The surface this binder covers is a mostly helical face of NusB, the transcription antitermination protein from a Planctomycetota bacterium. It is rich in arginines, with aromatic rings and glutamines lying among them.

Here is the target: MSRRSRAREVALQSLYQADLNPGVDPRDRTRFHKGRLRSAELVAFADGLVDGVVRHRDALVAAIDGRAEHWRFSRMAATDRTVLLIAAFELLHTDTPGPVVVDEAIELSRRYGSEASPRFVAGILGRLLADRAVPGQPAPAQG

And here is the starting design, a 66-residue minibinder: MSEEEIKEILKKFEKAFEEAIESGEKEEFTIAQFALWQFAFNKEDDYVYEFLDKIEELYDEYFEKQ

In silico complex, binder last:
Amino acid sequence: MSRRSRAREVALQSLYQADLNPGVDPRDRTRFHKGRLRSAELVAFADGLVDGVVRHRDALVAAIDGRAEHWRFSRMAATDRTVLLIAAFELLHTDTPGPVVVDEAIELSRRYGSEASPRFVAGILGRLLADRAVPGQPAPAQG
Amino acid sequence: MSEEEIKEILKKFEKAFEEAIESGEKEEFTIAQFALWQFAFNKEDDYVYEFLDKIEELYDEYFEKQ
Repeated sequence: MSRRSRAREVALQSLYQADLNPGVDPRDRTRFHKGRLRSAELVAFADGLVDGVVRHRDALVAAIDGRAEHWRFSRMAATDRTVLLIAAFELLHTDTPGPVVVDEAIELSRRYGSEASPRFVAGILGRLLADRAVPGQPAPAQG
Repeated sequence: MSEEEIKEILKKFEKAFEEAIESGEKEEFTIAQFALWQFAFNKEDDYVYEFLDKIEELYDEYFEKQ
């Protein structure tokens, strides 16, 4: 597992907790990331994922809902929702290559989801990636 | 919460993970992991963080690649 894959997993854990316990102090999330990651660079990466998901949540939910043919976002399992939020944020707001984002999300869903989760996650994120301007390249930062 | 109380709770988690491994039931393992994440989130404790790492390694050993 790469260092950034590890950081995504830790971000998943803190976002999963936040999804179930609204109103958690953001400083508690950063402390958790520091305890698990041991690198200021990786802590900043995990903080960026979590803060980005929180900041853009409504738009990310809408993007996921628009590409989920059989489920509304609110009816998805909590772990699948969290995986999709992190991945959608990376696809829309960072320069991480799209195929890397999708592969990382599939791996997380294999670990923490049901047997159906990887295919479900791949379908939604594949459509999101295809709707960007250039598949396989990160979208330009949007101001 | 005291270090003794933390260790006692982690012993209960450890038993749940061992039972999931014995039964071969991945879902029982991950349900216990989700509960562990909720417990561990606001514990600033190296023993708790090391326990999380151990459980993730156990998952890889018993469920990731068979």

The structures and binding effects that follow may be plausible, but all are computed predictions, not measurements.

At the start, the binder's second helix lays Phe34, Trp37 and Phe41 across a stretch of target that includes Tyr112, Tyr16 and Phe32. Its third helix offers Asp53 and Glu56 to the target's Arg6 and Arg36, and Asp60 to Arg111. Each step edits the best design so far and is judged against it.

We begin with Q33V/D60E, which is expected to reduce affinity sharply. Binder Gln33 only grazes the target's Tyr112, and valine makes no lasting contact. Glu60 keeps the salt bridge to target Arg111, so the contacts do little to explain the loss.

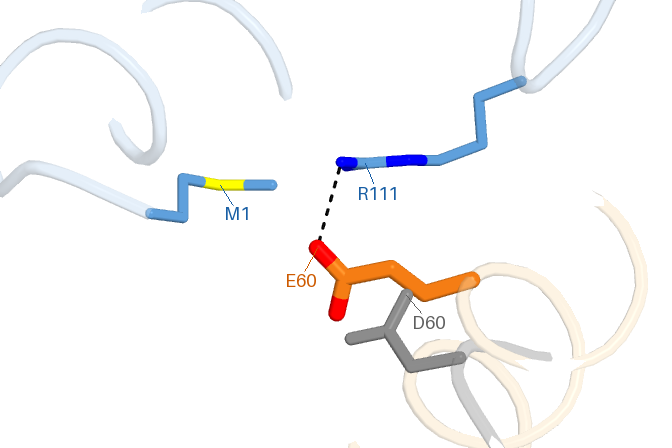
D60E beside target Met1 and Arg111, with the old side chain gray, the new one orange and target residues blue. Each close-up shows one of several predicted models, with close polar atoms joined by dashes; some don't hold up in repeat predictions, and the text doesn't count them.

With Q33N/E56Q, expected affinity falls steeply, and the binder has no reliable placement. Its Glu56 had bridged the target's Arg6 and Arg36 and hydrogen-bonded to Gln13. Glutamine has the shape but not the charge, a likely cost, although position 33 is shortened too.

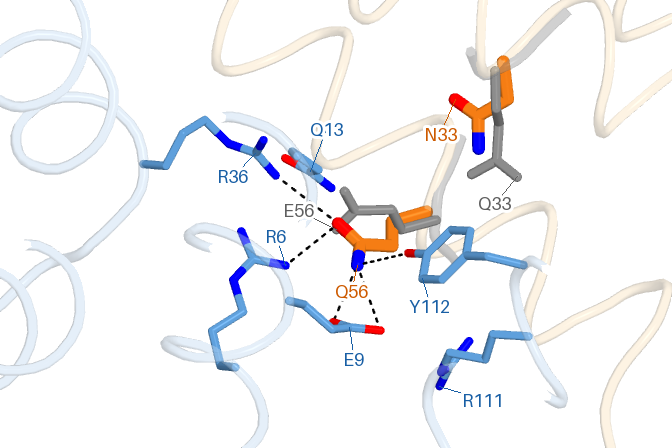
E56Q and Q33N, with target Arg6, Gln13, Arg36 and Tyr112.

D53P/E56D is also expected to reduce affinity greatly, and its pose is uncertain. Both original acids pair with target Arg6 and Arg36. Proline removes one charge and may distort the third helix, while aspartate gives the other less reach.

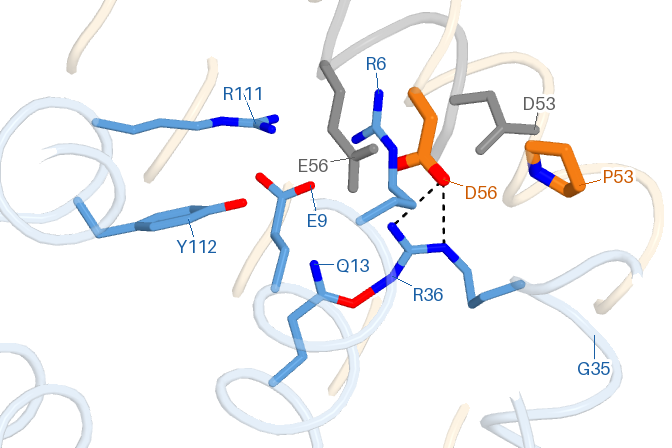
E56D and D53P near target Arg6, Glu9 and Arg36.

Next comes F41R/Y59E, with a large expected drop in affinity and no dependable pose. Binder Phe41 had rested among target Ser14, Val24, Phe32 and their neighbors, a pocket that probably suits a charge poorly. Glu59 also gives up the ring that lay against target Arg111.

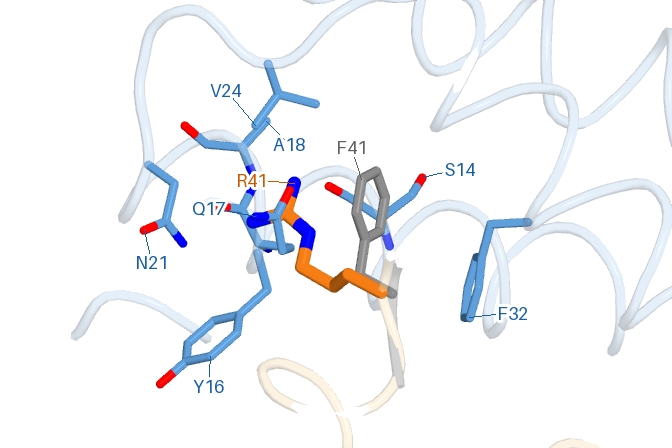
F41R laid onto the earlier design's pose, among target Ser14, Gln17, Val24 and Phe32.

For F34H/E56N, we expect much lower affinity. Binder His34 still touches target Thr79 and hydrogen-bonds to the backbone of Tyr112, but loses the packing against Tyr16 and Tyr112. Asn56 trades its salt bridges for a hydrogen bond to Tyr112, apparently a poor exchange.

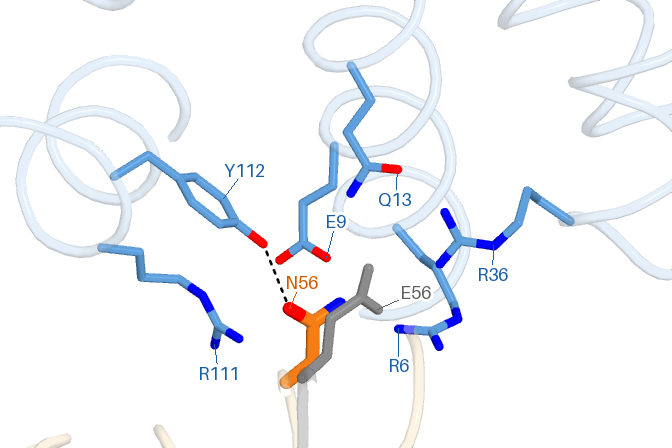
E56N with target Arg6, Gln13, Arg36 and Tyr112.

W37N/Y49Q is expected to reduce affinity. Binder Trp37 had covered target Gln13, Tyr16 and Tyr112, whereas asparagine hardly reaches the surface. Gln49 hydrogen-bonds to target Arg36 but leaves Phe32, and binder Asp53 loses its bridge to Arg6. The new polar contacts seem not to repay these losses.

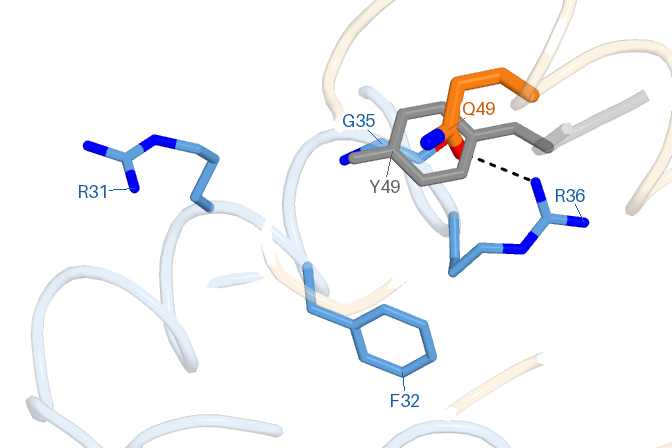
Y49Q beside target Phe32, Gly35 and Arg36.

A40K/E64N brings a steep fall in expected affinity, with no trustworthy pose. Asn64 removes a like charge near the target's Glu107, which on its own sounds helpful. But binder Ala40 sits just off target Phe32, where a long, charged lysine may not fit.

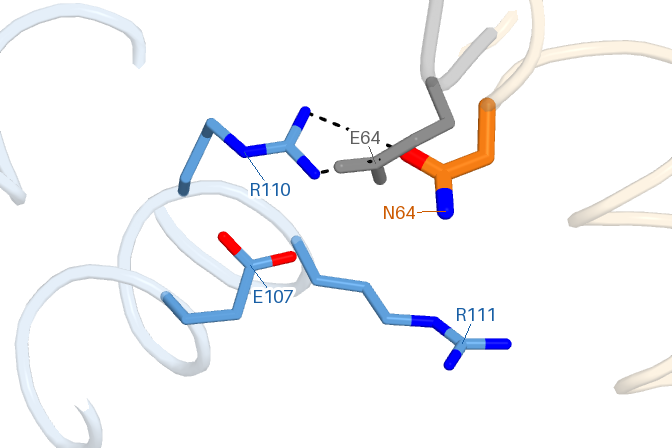
E64N near target Glu107, Arg110 and Arg111.

W37F/Q38G is expected to enhance affinity. Binder Phe37 packs only on target Gln13, and Gly38 gives up contacts with Leu20 and Asn21. Meanwhile, the backbone of binder Phe34 gains a hydrogen bond to target Gln17, and binder Gln33 gains one to Arg111, though Asp60 loses its salt bridge. Smaller side chains may let the helix settle differently. Both edits are carried forward.

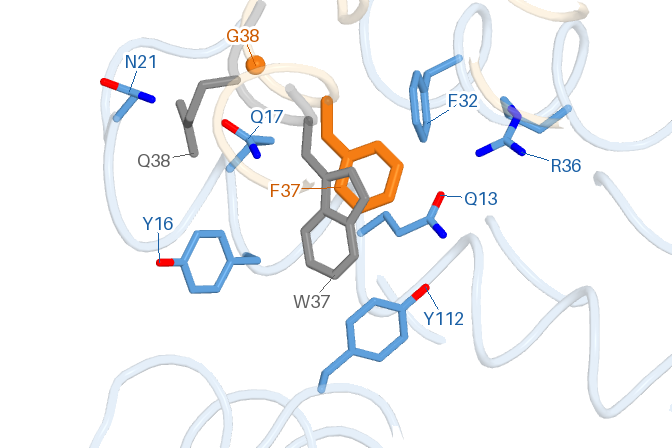
W37F and Q38G with target Gln13, Tyr16, Gln17 and Asn21.

On that background, Q33D/Y49T is expected to reduce affinity severely, and the binder's position becomes unclear. Its Gln33 had just been bonding to target Arg111, and its Tyr49 lay over Gly35 and Arg36. Both replacements may be too short for those jobs.

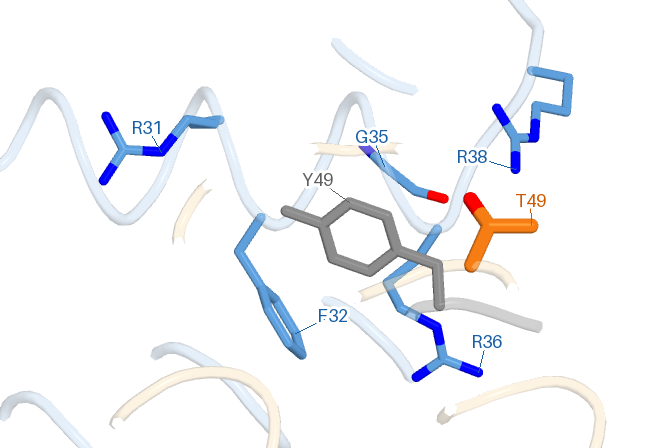
Y49T laid onto the earlier design's pose, near target Phe32, Gly35 and Arg36.

Expected affinity also plunges with T30K/L52F, again without a credible pose. Binder Thr30 lies at the edge of target Arg111, so lysine could bring repulsion. Binder Leu52 fits against target Phe32 and Arg36, where a ring could be too bulky.

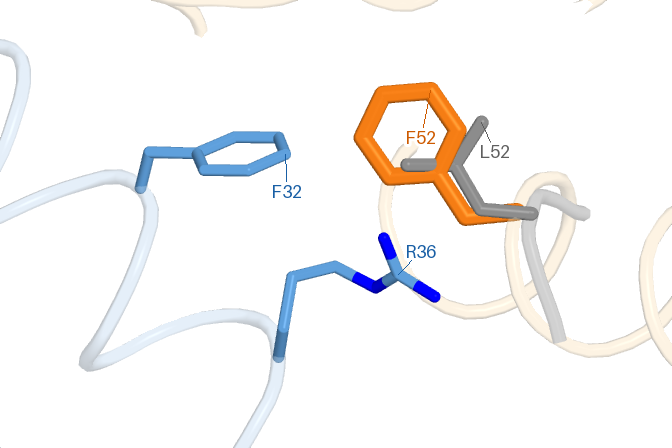
L52F with target Phe32 and Arg36.

L52I/Y59H is expected to leave affinity about the same. Binder Ile52 keeps target Arg36 but lets go of Phe32. His59 preserves the packing and backbone hydrogen bond at target Arg111 and also touches Tyr112, so another ring seems able to serve here. Neither edit is kept.

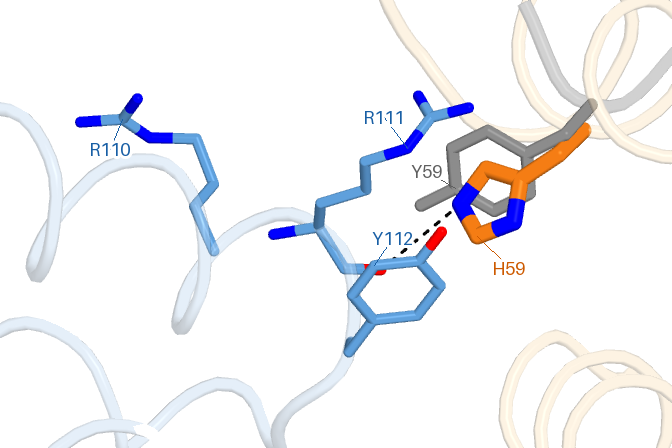
Y59H beside target Arg110, Arg111 and Tyr112.

With F41Y/E44S, we again expect little change in affinity. Binder Tyr41 touches the same residues as phenylalanine. Ser44 still meets target Arg31 without the salt bridge, suggesting that this loop charge is dispensable. The best design so far stands.

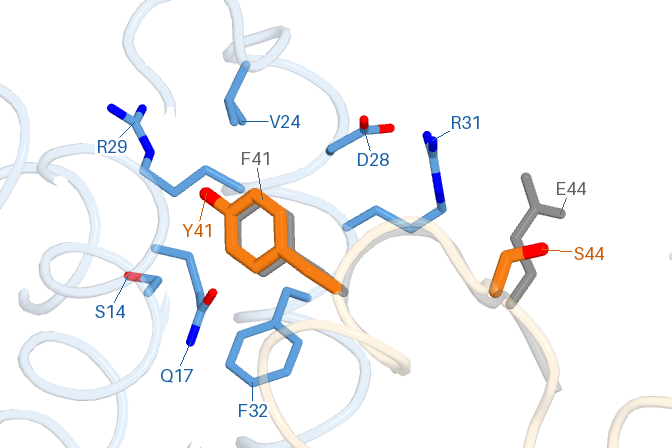
F41Y and E44S with target Ser14, Val24, Arg31 and Phe32.

The pair F41I/F63L is expected to enhance affinity. Binder Ile41 keeps only target Ser14 and Phe32, and Leu63 just brushes Arg111. Elsewhere, binder Asp60 regains its bridge to Arg111, Tyr59 reaches Tyr112, and Lys26 bonds to the backbone of Gly113, while some other contacts fade. Perhaps the whole binder seats better, though we cannot say which edit is responsible. We keep both.

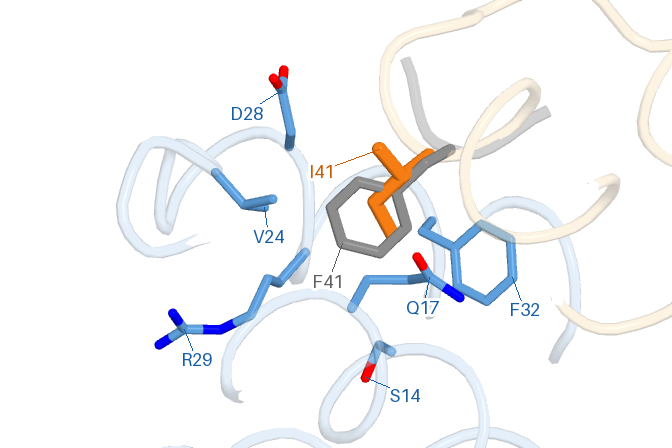
F41I among target Ser14, Gln17, Val24 and Phe32.

E56I/D60G carries a heavy expected loss of affinity and leaves the pose unresolved. It strips out binder acids that face target Arg6, Arg36 and Arg111. Neither replacement can pair with an arginine, and glycine may also loosen the helix.

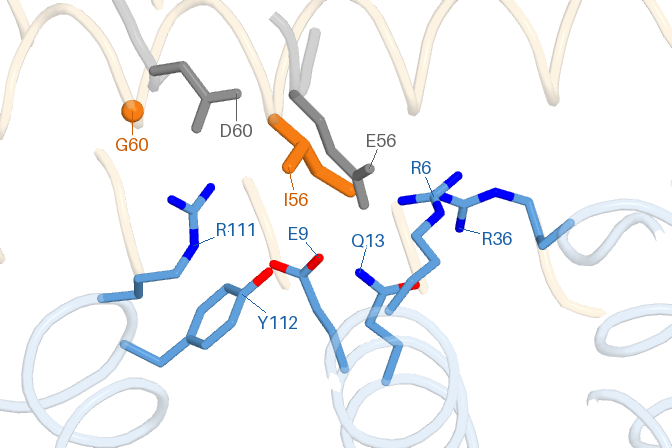
E56I and D60G with target Arg6, Arg36 and Arg111.

For L52E/Y59Q, the expectation is greatly reduced affinity. Binder Glu52 forms a salt bridge to target Arg36, but it no longer packs on Phe32, and neighboring Asp53 loses its own bridges. The acids may be competing. Gln59 hydrogen-bonds to target Arg111 but lacks the ring's packing.

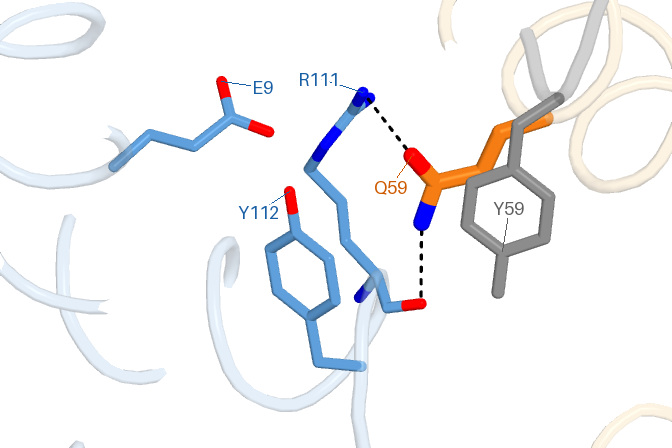
Y59Q near target Glu9, Arg111 and Tyr112.

G38N/I41T is expected to reduce affinity. Binder Asn38 adds packing on target Gln17, but Thr41 leaves Ser14 and Phe32 for Asp28. Losing that nonpolar contact is a plausible cause, as is refilling the space at position 38.

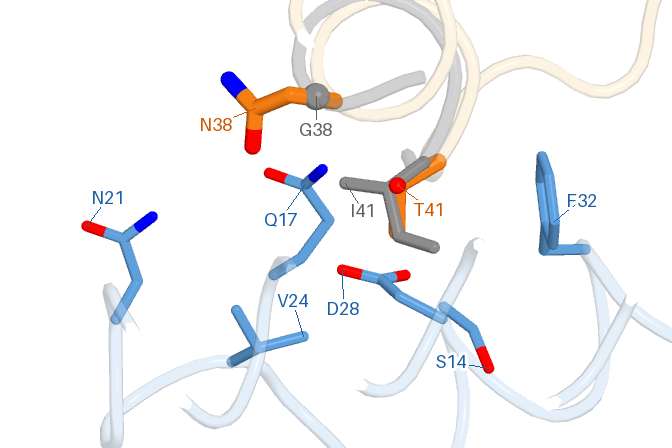
I41T and G38N with target Ser14, Gln17, Asp28 and Phe32.

With F34L/Y49Q, expected affinity drops a long way. Binder Leu34 holds target Tyr16 and Tyr112 but misses Thr79. Gln49 again hydrogen-bonds to target Arg36, and again binder Asp53 loses Arg6, hinting that this glutamine disturbs the charge network.

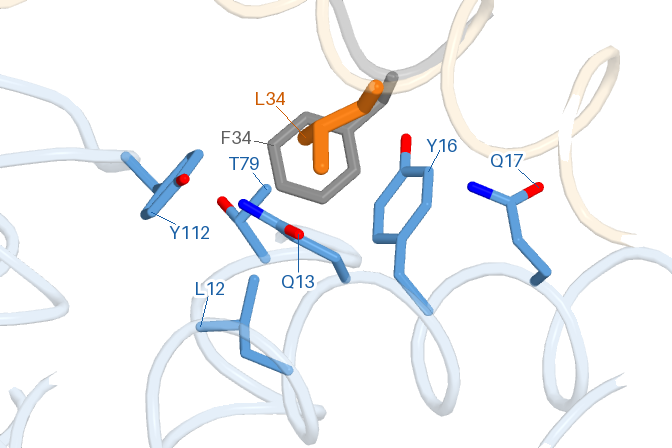
F34L among target Tyr16, Thr79 and Tyr112.

We expect I41V/D53A to reduce affinity. The shorter binder Val41 keeps target Phe32 but loses Ser14, and Ala53 abandons the bridges to Arg6 and Arg36. Extra packing by binder Tyr49 appears not to compensate.

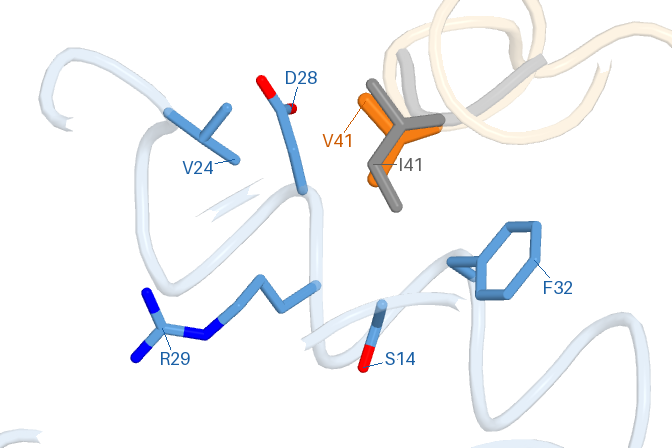
I41V with target Ser14, Val24 and Phe32.

T30V/L52I is expected to enhance affinity. Binder Val30 packs on target Tyr112 as threonine did, with a methyl replacing the hydroxyl, which may suit the ring better. Ile52 keeps target Arg36 but not Phe32, and binder Tyr49 returns to Arg36. Ile52 appeared earlier without a gain, but with a different partner and background, so the credit stays shared. Both edits are kept.

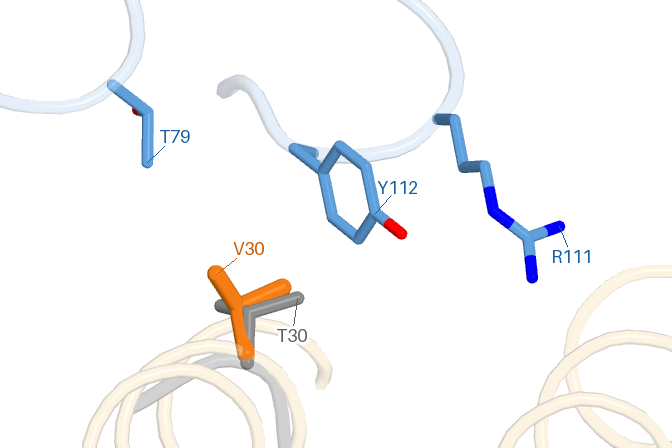
T30V beside target Thr79, Arg111 and Tyr112.

That gives us the overall best design, carrying T30V/W37F/Q38G/F41I/L52I/F63L. It has a confidently modelled interface and is expected to have much higher affinity than the start.

Its sequence is: MSEEEIKEILKKFEKAFEEAIESGEKEEFVIAQFALFGFAINKEDDYVYEFIDKIEELYDEYLEKQ

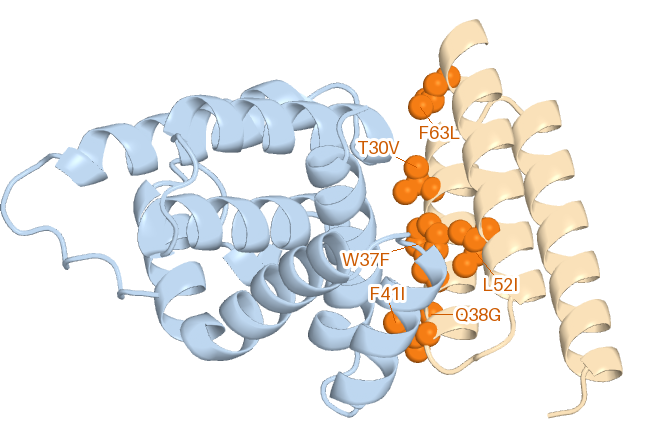
The final complex, with the target pale blue, the binder pale orange and side chains that differ from the start as orange spheres.

So what does this target want? Remembering that the edits all came in pairs, the predictions favor acids on the binder's third helix: Asp53 and Glu56 for the target's Arg6 and Arg36, and Asp60 for Arg111. They also favor a ring at binder position 59 against Arg111, Tyr49 over Gly35 and Arg36, and a branched aliphatic residue at 52.

On the second helix, they favor nonpolar side chains of the right size: Val30 on the target's Tyr112, Phe34 against Tyr16, Thr79 and Tyr112, Phe37 on Gln13 with glycine beside it at 38, and Ile41 against Ser14 and Phe32. Binder Lys26 adds hydrogen bonds to the target's backbone.

The predictions argue against neutralizing or shortening those acids, crowding in another at 52, placing positive charges at 30, 40 or 41, and trading packed rings for small polar groups. On this surface, a well-fitting side chain seems to be worth more than one that simply touches more of the target.